The target is an alkylhydroperoxidase AhpD family core domain-containing protein from Balneolaceae.

Target sequence: MNFPIYTVDNAPENAQPLLKIAKENFGFVPNLLGEFAEAPAVLEGYLTLNEIVGKTGFSPVEQQLAILAVSIENRCPYCSAIHSTILKNQLNVDEGIVNAVRSGDPVPDDKLNALVTYVTEAVQSRGFVDETALQAFIDAGYSKQNILEINLIIALKTISNYTNHLADTPLDEAFEAEKLNFQTA

Starting nanobody, numbered sequentially along its chain: QVQLQESGGGLVQPGSSLRLSCAASGFDFDNANFAWVRQAPGKGPEWVSSIGSDGPHEWYATSVKGRFSISRDNPSKTLYLQMNSLRPEDSAVYYCARDNLFTLGLNLKYRGQGTQVTVSS

Structure prediction before any mutation:
Amino acid sequence: MNFPIYTVDNAPENAQPLLKIAKENFGFVPNLLGEFAEAPAVLEGYLTLNEIVGKTGFSPVEQQLAILAVSIENRCPYCSAIHSTILKNQLNVDEGIVNAVRSGDPVPDDKLNALVTYVTEAVQSRGFVDETALQAFIDAGYSKQNILEINLIIALKTISNYTNHLADTPLDEAFEAEKLNFQTA
Amino acid sequence: QVQLQESGGGLVQPGSSLRLSCAASGFDFDNANFAWVRQAPGKGPEWVSSIGSDGPHEWYATSVKGRFSISRDNPSKTLYLQMNSLRPEDSAVYYCARDNLFTLGLNLKYRGQGTQVTVSS
């Protein structure tokens, strides 16, 4: 099934202001956001939740690593590429850390590894995280607040990861350097 | 109209301090998140520090942690960056930016024209 990639000028009228905001934020309209314009409420919801993630108790690096970990576990090439690019080029996170998340290997930082491990288990189990994993996350220095905030991040990325699977979203040129191929199930 | 204007840069010697200011208008400052980003000649933008709108959420890049301090004054709609123990590698144009981190490295739409910091003996 084909989903059109709208621009600011050709999108449904009530999506145009939202795409303009996206263009201002990114410098262009990412292909995924152009697809979301088919459903303006989804575009608004995604942009709103994305902004709210910035208000969590996670650092910017932790936010992006959690987002990447969800996207890797959901096998989303588009989101894995964009968030790898942000981590490496904007946040200047050590490539060894980013590449470990991309490959599913242990992260060479104990606290960040605990974060990625917890996120991965939460996604894999569909929220049925056992007490041992919960306690390990807390013992690593995270909080009950952070546990609930991971659910926010998972919800955000469910919207984008699932859309990208349905639409086979083409990767924007800006993210090509971090392209990652997944085997289909 | 969204406007951000950086000031306070200059030419200083290593070990000096500078305080950068960012005056903001045209949007809801109190509920916005902010970042300082710097760009040296021939390099891409580098995230320096961020401050959230809710609670005491301040974050720093490893290269500046312990030396720089970000703050905001909501009544005056002003963002600050206190830079202590400056090093030659801190030399860059410094920009303030609003919004979340998803926008910092691709294209900093809501930023000012920048303020030059040069640390040289």

All structures and outcomes here are computed predictions, and none has been confirmed by experiment.

Round 1 applies p.Trp59Asn + p.Asn100Ser + p.Leu104Asn + p.Lys109His to the nanobody. Its Trp59 rests on target Phe58, Ser59 and Pro60, Asn100 grazes target Asn50 and Glu51, the Leu104 backbone hydrogen-bonds to target Gln90, and Lys109 touches target Glu24. Predicted binding is weaker, so the starting sequence remains the working design. The variant cannot be placed reliably, though losing the broad tryptophan surface is a possible cause.

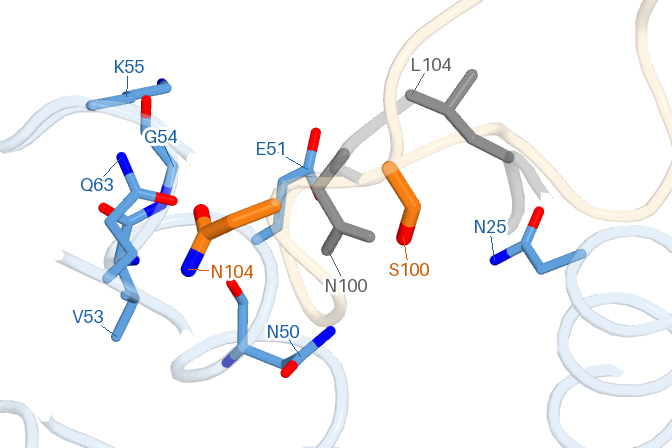
Binder replacements p.Asn100Ser + p.Leu104Asn are overlaid on the earlier pose near target Asn50 and Glu51, with old side chains gray, new ones orange and target residues blue. Each close-up shows one of several predicted models, with close polar atoms joined by dashes; the description keeps to bonds found in a majority of the models.

Round 2 tests p.Asn31Glu + p.Leu101Ala + p.Asn107Lys. The old residues only brush the target, at Lys55, Ile86 and Glu24 to Gly27, respectively. The predicted effect is positive, and this becomes the working design. The binder shifts, bringing Lys107 against target Asn25, Ala101 near target Asn50, and Ser50 and Phe102 onto target Pro60. Glu31 finds no steady partner, so the gain may come from reseating the CDR3 loop.

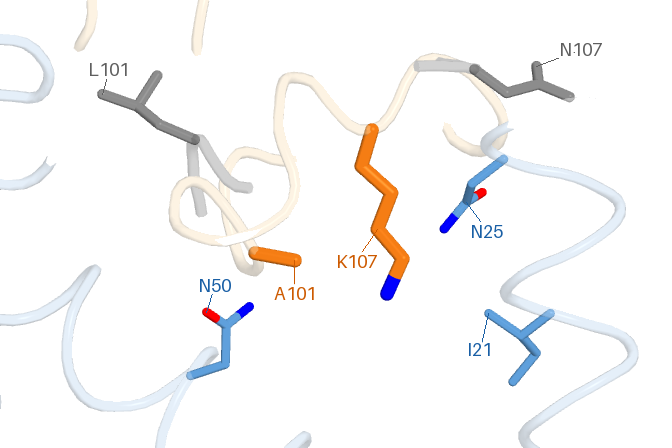
Replacements p.Leu101Ala + p.Asn107Lys are overlaid in the new pose near target Asn25 and Asn50.

Round 3 introduces p.Asn100Tyr + p.Phe102Tyr. Asn100 has no steady contact, while Phe102 lies on target Pro60 and hydrogen-bonds through its backbone to target Gln64. The variant is predicted to bind far more weakly and is discarded. No dependable pose emerges; the extra ring or hydroxyl may be hard to accommodate.

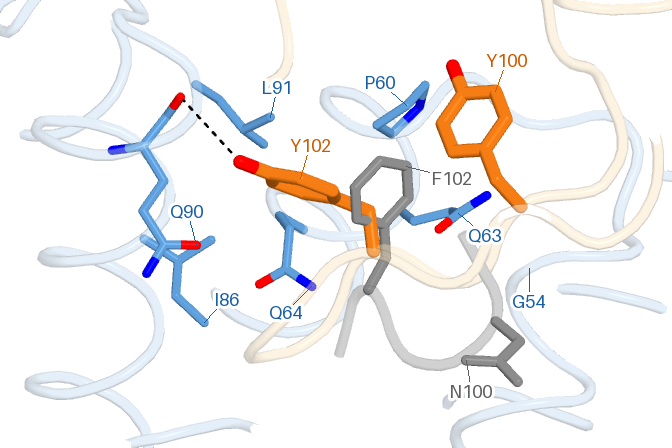
Replacements p.Asn100Tyr + p.Phe102Tyr appear with target Pro60 and Gln64.

Round 4 makes p.Ala32Tyr + p.Thr103Phe + p.Gly105Leu + p.Leu108Ser. Ala32 and Leu108 lack steady contacts, and Gly105 skims target Ile86 and Gln90. Thr103 sits among target Val53, Ile67 and Leu156, with hydrogen bonds to target Asn50 and His83. Predicted binding is much stronger, and all four are kept. In a shifted pose, Tyr32 meets target Lys55, Phe103 meets target Phe26, and Leu105 covers target Gln90 and Leu91. Binder Glu31 gains a salt bridge to target Lys55. Added nonpolar packing probably helps, though no single replacement can take the credit.

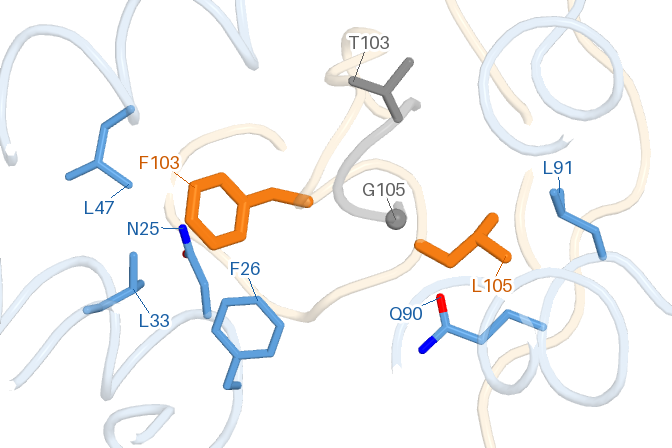
Replacements p.Thr103Phe + p.Gly105Leu are overlaid in the new pose near target Phe26, Gln90 and Leu91.

Round 5 tries p.Pro56Ser + p.Phe102Trp. Pro56 has no steady partner, and Phe102 now sits against target Phe26, Leu33, Asn50 and His83. The pair is predicted to be harmless but brings no gain, and is not kept. Trp102 reaches target Phe26, Pro30, Tyr46 and Ile82 and hydrogen-bonds to target Asn50, suggesting room for a larger ring.

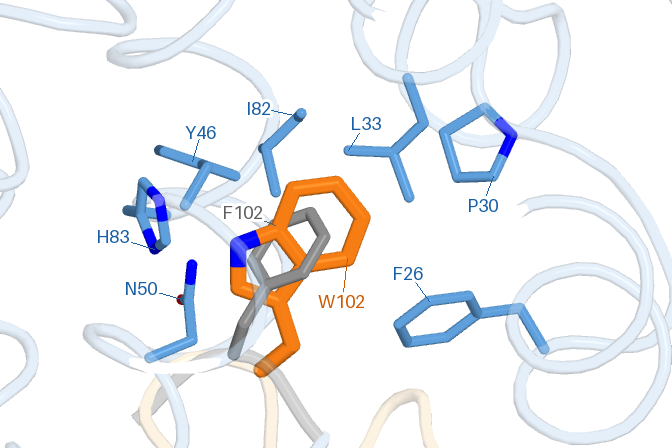
Replacement p.Phe102Trp appears with target Phe26, Pro30, Tyr46 and Asn50.

Round 6 combines p.Glu31Asp + p.Leu105Phe + p.Leu106Ile. Glu31 pairs with target Lys55, Leu105 covers target Gln90 and Leu91, and Leu106 touches target Asn25 and Phe26. Predicted binding is about the same, and the working design stands. The shorter Asp31 loses the salt bridge, Ile106 retains target Asn25, and Phe105 finds target Phe26, Ile86 and Phe175. One nonpolar contact apparently substitutes for another.

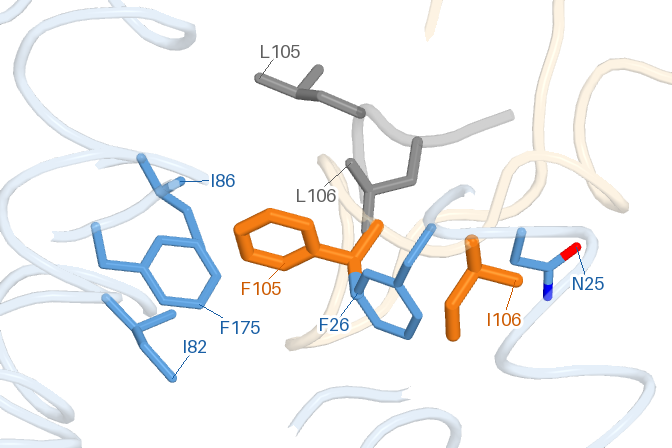
Replacements p.Leu105Phe + p.Leu106Ile are overlaid in the new pose near target Phe26, Ile86 and Phe175.

Round 7 tests p.Tyr32Lys + p.Ser50Thr + p.Ala101Val + p.Phe102Tyr. Tyr32 touches target Lys55, Ser50 touches target Pro60, and Phe102 occupies the pocket by target Phe26. Ala101 fits against target Asn50 and Val53, its backbone hydrogen-bonded to target Asn50 and Gln64. The set is predicted to be harmful and is dropped. Lys32 gains a salt bridge to target Glu51, but the binder shifts, Val101 disengages and Tyr102 moves to target Ile86. Branched valine may be too wide for alanine's site.

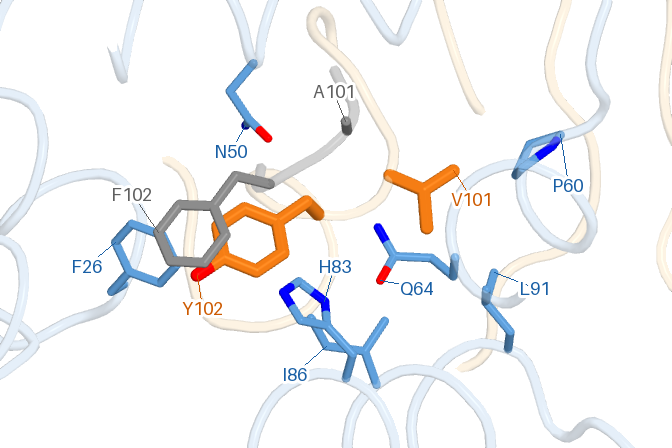
Replacements p.Ala101Val + p.Phe102Tyr appear with target Asn50, Gln64 and Ile86.

Round 8 makes p.Phe34Met + p.His57Lys, at positions without steady target contacts. The variant is more likely to bind, by the model, and becomes the working design. Lys57 hydrogen-bonds to the backbone of target Gly57, binder Asn33 gains a backbone hydrogen bond with target Gly54, and binder Tyr110 meets target Glu51. Lysine's reach may explain the gain, although Met34, still without a contact, could act indirectly.

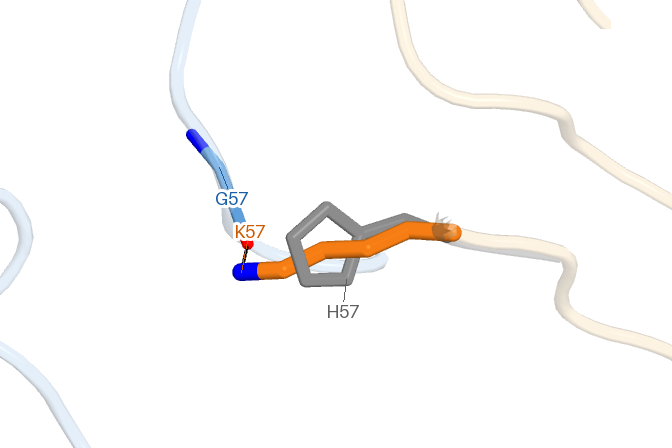
Replacement p.His57Lys is shown beside target Gly57.

Round 9 applies p.Glu31Asp + p.Phe102Gln + p.Leu105Tyr + p.Tyr110His. Glu31 pairs with target Lys55, Phe102 fills its pocket, and Tyr110 hydrogen-bonds to target Glu51. Leu105 now lies on target Phe26, Ile86 and Phe175. The predicted effect is neutral, and nothing is carried forward. The salt bridge and the contacts at position 110 vanish, while Gln102 and Tyr105 both still touch target Phe26. Covering that ring may matter more than those polar links.

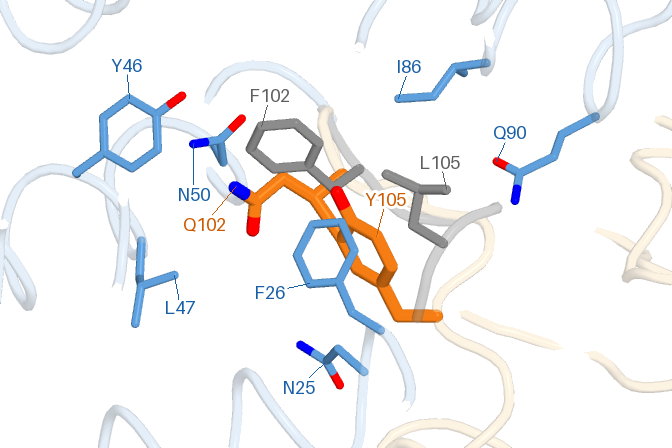
Replacements p.Phe102Gln + p.Leu105Tyr appear with target Asn25, Phe26 and Asn50.

Round 10 introduces p.Tyr32Phe + p.Ser50Gly + p.Ala101Pro + p.Leu104Lys. Tyr32 and Ser50 touch target Lys55 and Pro60, respectively, Ala101 bonds to the backbone of target Asn50, and Leu104 rests on target Gln90 and Leu91. Predicted binding is far weaker, and the set is rejected. Without a reliable pose the cause is uncertain, but proline cannot donate a backbone hydrogen bond, and lysine brings charge to a partly nonpolar patch.

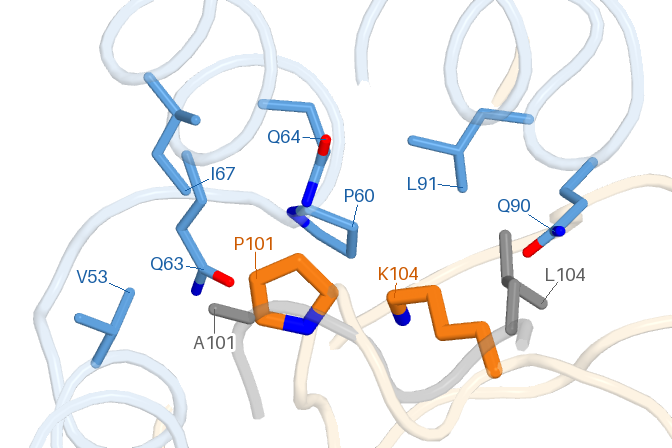
Replacements p.Ala101Pro + p.Leu104Lys are shown with target Val53, Gln64 and Leu91.

Round 11 pairs p.Glu31Asp + p.Asn100Thr, where the old residues engage target Lys55 and Glu51, respectively. Predicted binding is essentially unchanged, so the working design stays. Both new residues touch the same partners, although Asp31 forms no salt bridge. That bridge again seems dispensable.

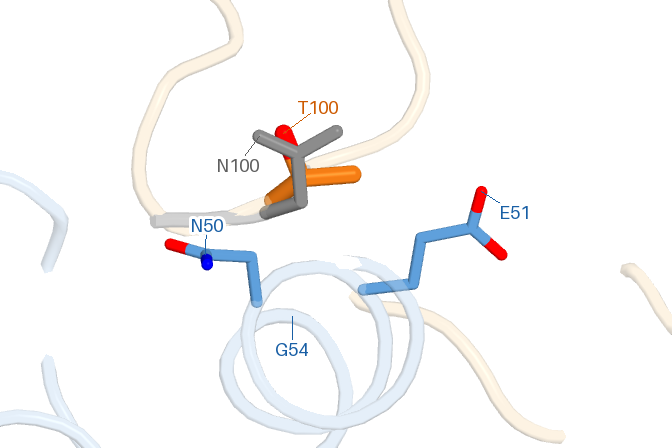
Replacement p.Asn100Thr appears with target Asn50, Glu51 and Gly54.

Round 12 tries p.Glu31Gln + p.Lys57Asn + p.Trp59Tyr + p.Leu105Asn. Glu31 pairs with target Lys55, Lys57 and Trp59 hold the target loop around Gly57, and Leu105 covers target Phe26, Ile86 and Phe175. The predicted effect is strongly negative, and the set is dropped. The binder shifts: Gln31 and Asn57 disengage, Tyr59 retains only target Ser59, and Asn105 hydrogen-bonds to target Asn50. That bond probably cannot repay the lost nonpolar packing.

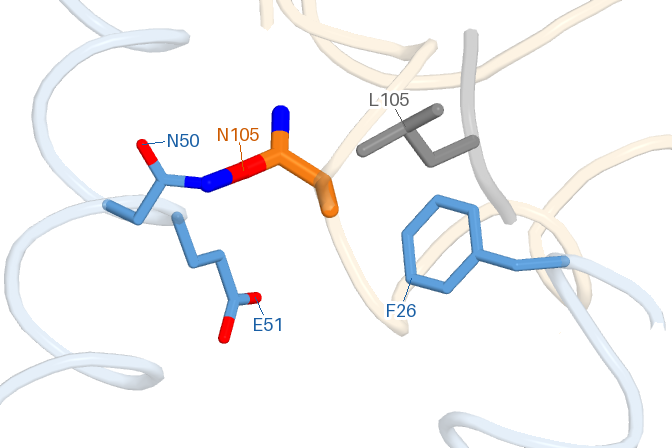
Replacement p.Leu105Asn is overlaid in the new pose near target Phe26 and Asn50.

Round 13 combines p.Glu58Thr + p.Phe102Trp + p.Lys109Gly. Glu58 has no steady partner, Phe102 touches target Phe26, Tyr46, Asn50 and His83, and Lys109 leans on target Asn25. The variant is predicted to bind more tightly and becomes the working design. Trp102 spans target Phe26, Pro30, Leu33, Tyr46 and Asn50, while binder Ser108 gains hydrogen bonds to the backbone of target Glu24 and Asn25. Since tryptophan brings no gain in round 5, flexible Gly109 may contribute by letting its neighbor settle. Thr58 stays out of contact.

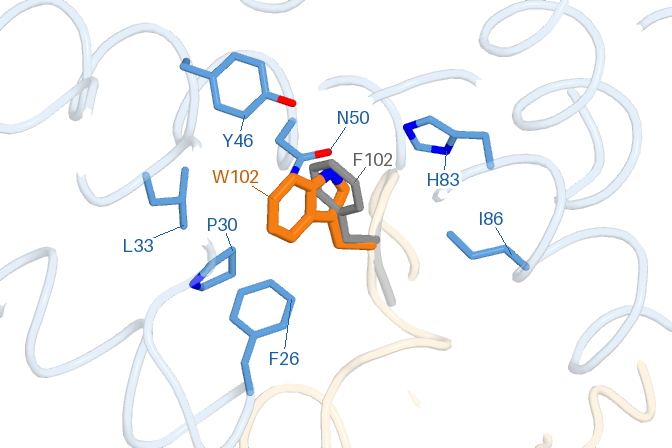
Replacement p.Phe102Trp is shown with target Phe26, Pro30, Leu33 and Tyr46.

Round 14 tests p.Ser50Gly + p.Arg98Pro + p.Asn100His + p.Trp102Ser. Ser50 touches target Pro60, Arg98 forms a salt bridge with target Glu51, Asn100 touches that same glutamate, and Trp102 fills its pocket. The set is predicted to be very harmful and is not kept. Gly50 and Pro98 lose contact, while His100 and Ser102 hydrogen-bond to target Asn50. The emptied pocket and broken salt bridge likely outweigh these bonds.

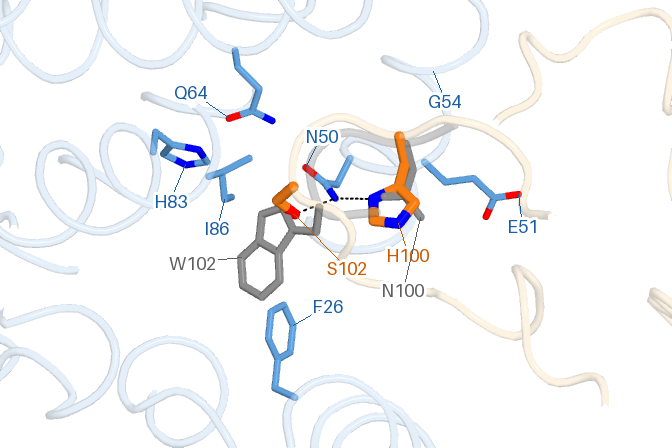
Replacements p.Asn100His + p.Trp102Ser appear with target Phe26, Asn50 and Glu51.

Round 15 makes p.Asp99Glu + p.Leu104Lys. Asp99 touches target Gly54 and hydrogen-bonds to target Gln63, while Leu104 nestles among target Ile86, Gln90 and Leu91. By the model, the variant is much less likely to bind, and it is discarded. Glu99 moves to target Pro60, and Lys104 leaves target Ile86 and Leu91 for target Phe26. Either the longer acid or the charge replacing leucine could be responsible.

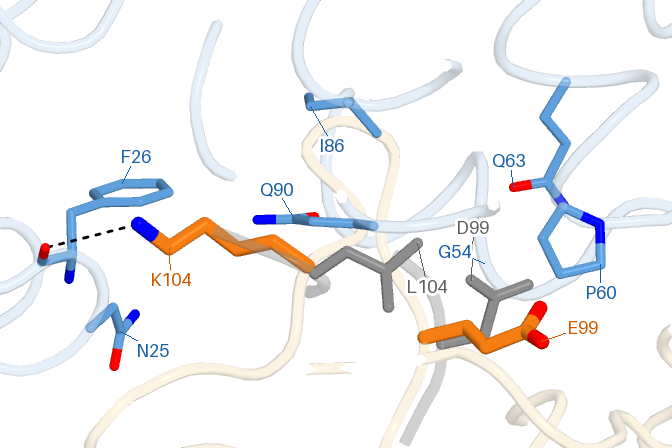
Replacements p.Asp99Glu + p.Leu104Lys are shown with target Pro60, Gln63 and Gln90.

Round 16 applies p.Ser50Met + p.Phe103Met + p.Leu104Trp. Ser50 and, by now, Phe103 both touch target Pro60, and Leu104 lies on target Ile86, Gln90 and Leu91. Predicted binding is much weaker, so the working design stands. Met103 disengages, yet Met50 and Trp104 keep the old partners and add others. The contacts do not readily explain so large a loss, though crowding is possible.

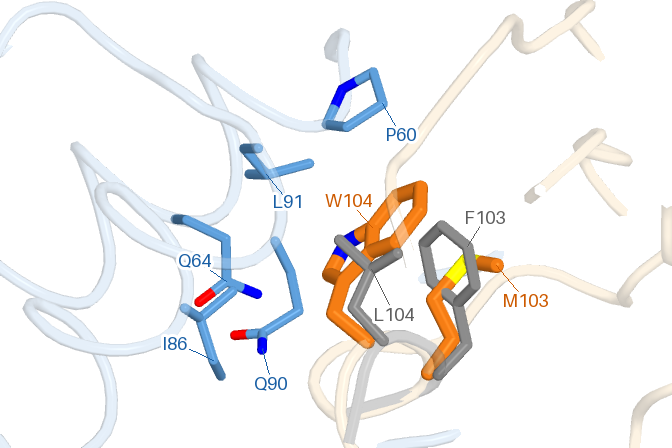
Replacements p.Phe103Met + p.Leu104Trp appear with target Pro60, Ile86 and Leu91.

Round 17 introduces p.Ala101Thr + p.Lys107Tyr. Ala101 fits against target Asn50 and Val53, while Lys107 touches target Phe26 and shares a backbone hydrogen bond with target Asn25. The variant is predicted to bind far more weakly and is dropped. The binder shifts, and both positions lose their backbone hydrogen bonds. As with valine, branching at 101 may push the loop away.

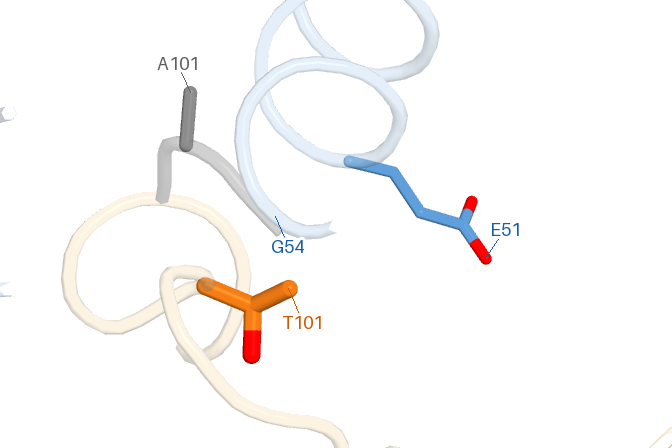
Replacement p.Ala101Thr is overlaid in the new pose near target Glu51 and Gly54.

Round 18 tries p.Tyr32Ala + p.Asn100Glu + p.Leu105Gln. Tyr32 touches target Lys55, Asn100 touches target Glu51, and Leu105 covers target Phe26, Ile86 and Phe175. The predicted effect is strongly negative, and the set is rejected. No trustworthy pose results, but Glu100 might repel target Glu51, and polar Gln105 may suit the nonpolar patch poorly.

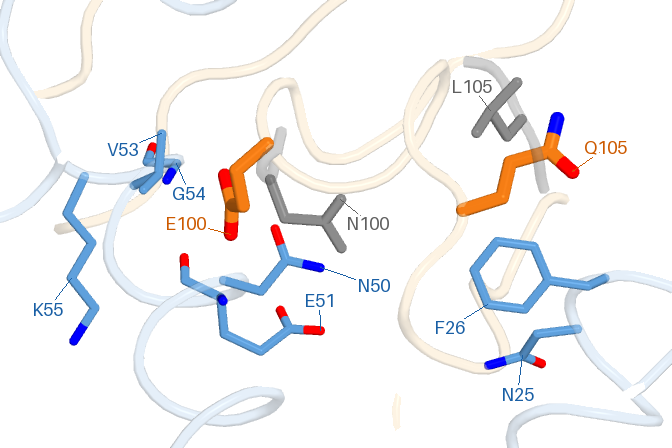
Replacements p.Asn100Glu + p.Leu105Gln are overlaid on the earlier pose near target Phe26 and Glu51.

The best design carries the replacements of rounds 2, 4, 8 and 13. It has a confidently modelled interface and is predicted to bind far more tightly than the starting nanobody.

Final sequence: QVQLQESGGGLVQPGSSLRLSCAASGFDFDEYNMAWVRQAPGKGPEWVSSIGSDGPKTWYATSVKGRFSISRDNPSKTLYLQMNSLRPEDSAVYYCARDNAWFLLLKSGYRGQGTQVTVSS

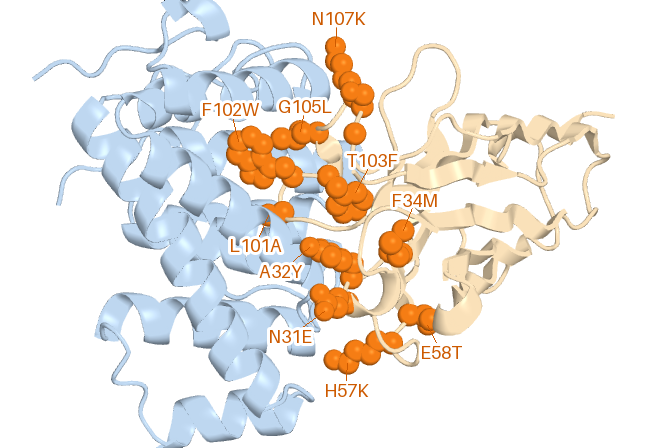
The whole final complex shows the target in pale blue and the binder in pale orange, with side chains that differ from the start as orange spheres.

For this target, the predictions favor a CDR3 that combines close backbone hydrogen bonding with nonpolar packing, although grouped replacements make each preference an inference. Binder position 101 favors small alanine against target Asn50 and Val53. Position 102 suits tryptophan or phenylalanine beside target Phe26 and Tyr46, with glutamine tolerated. Position 104 favors leucine against target Ile86 and Leu91, and 105 takes leucine or an aromatic ring near target Phe26. Around this core, binder Trp47, Ser50, Lys57 and Trp59 hold the target stretch from Gly57 to Pro60, while binder Tyr32, Arg98 and Asp99 engage target Lys55, Glu51 and Gln63, respectively.

The predictions disfavor sets that put branching or proline at binder position 101, serine or tyrosine at 102, a polar or oversized residue at 104, an amide at 105, or a ring or acid at 100. They also suggest that a new hydrogen bond or salt bridge seldom compensates for disturbing the CDR3 core.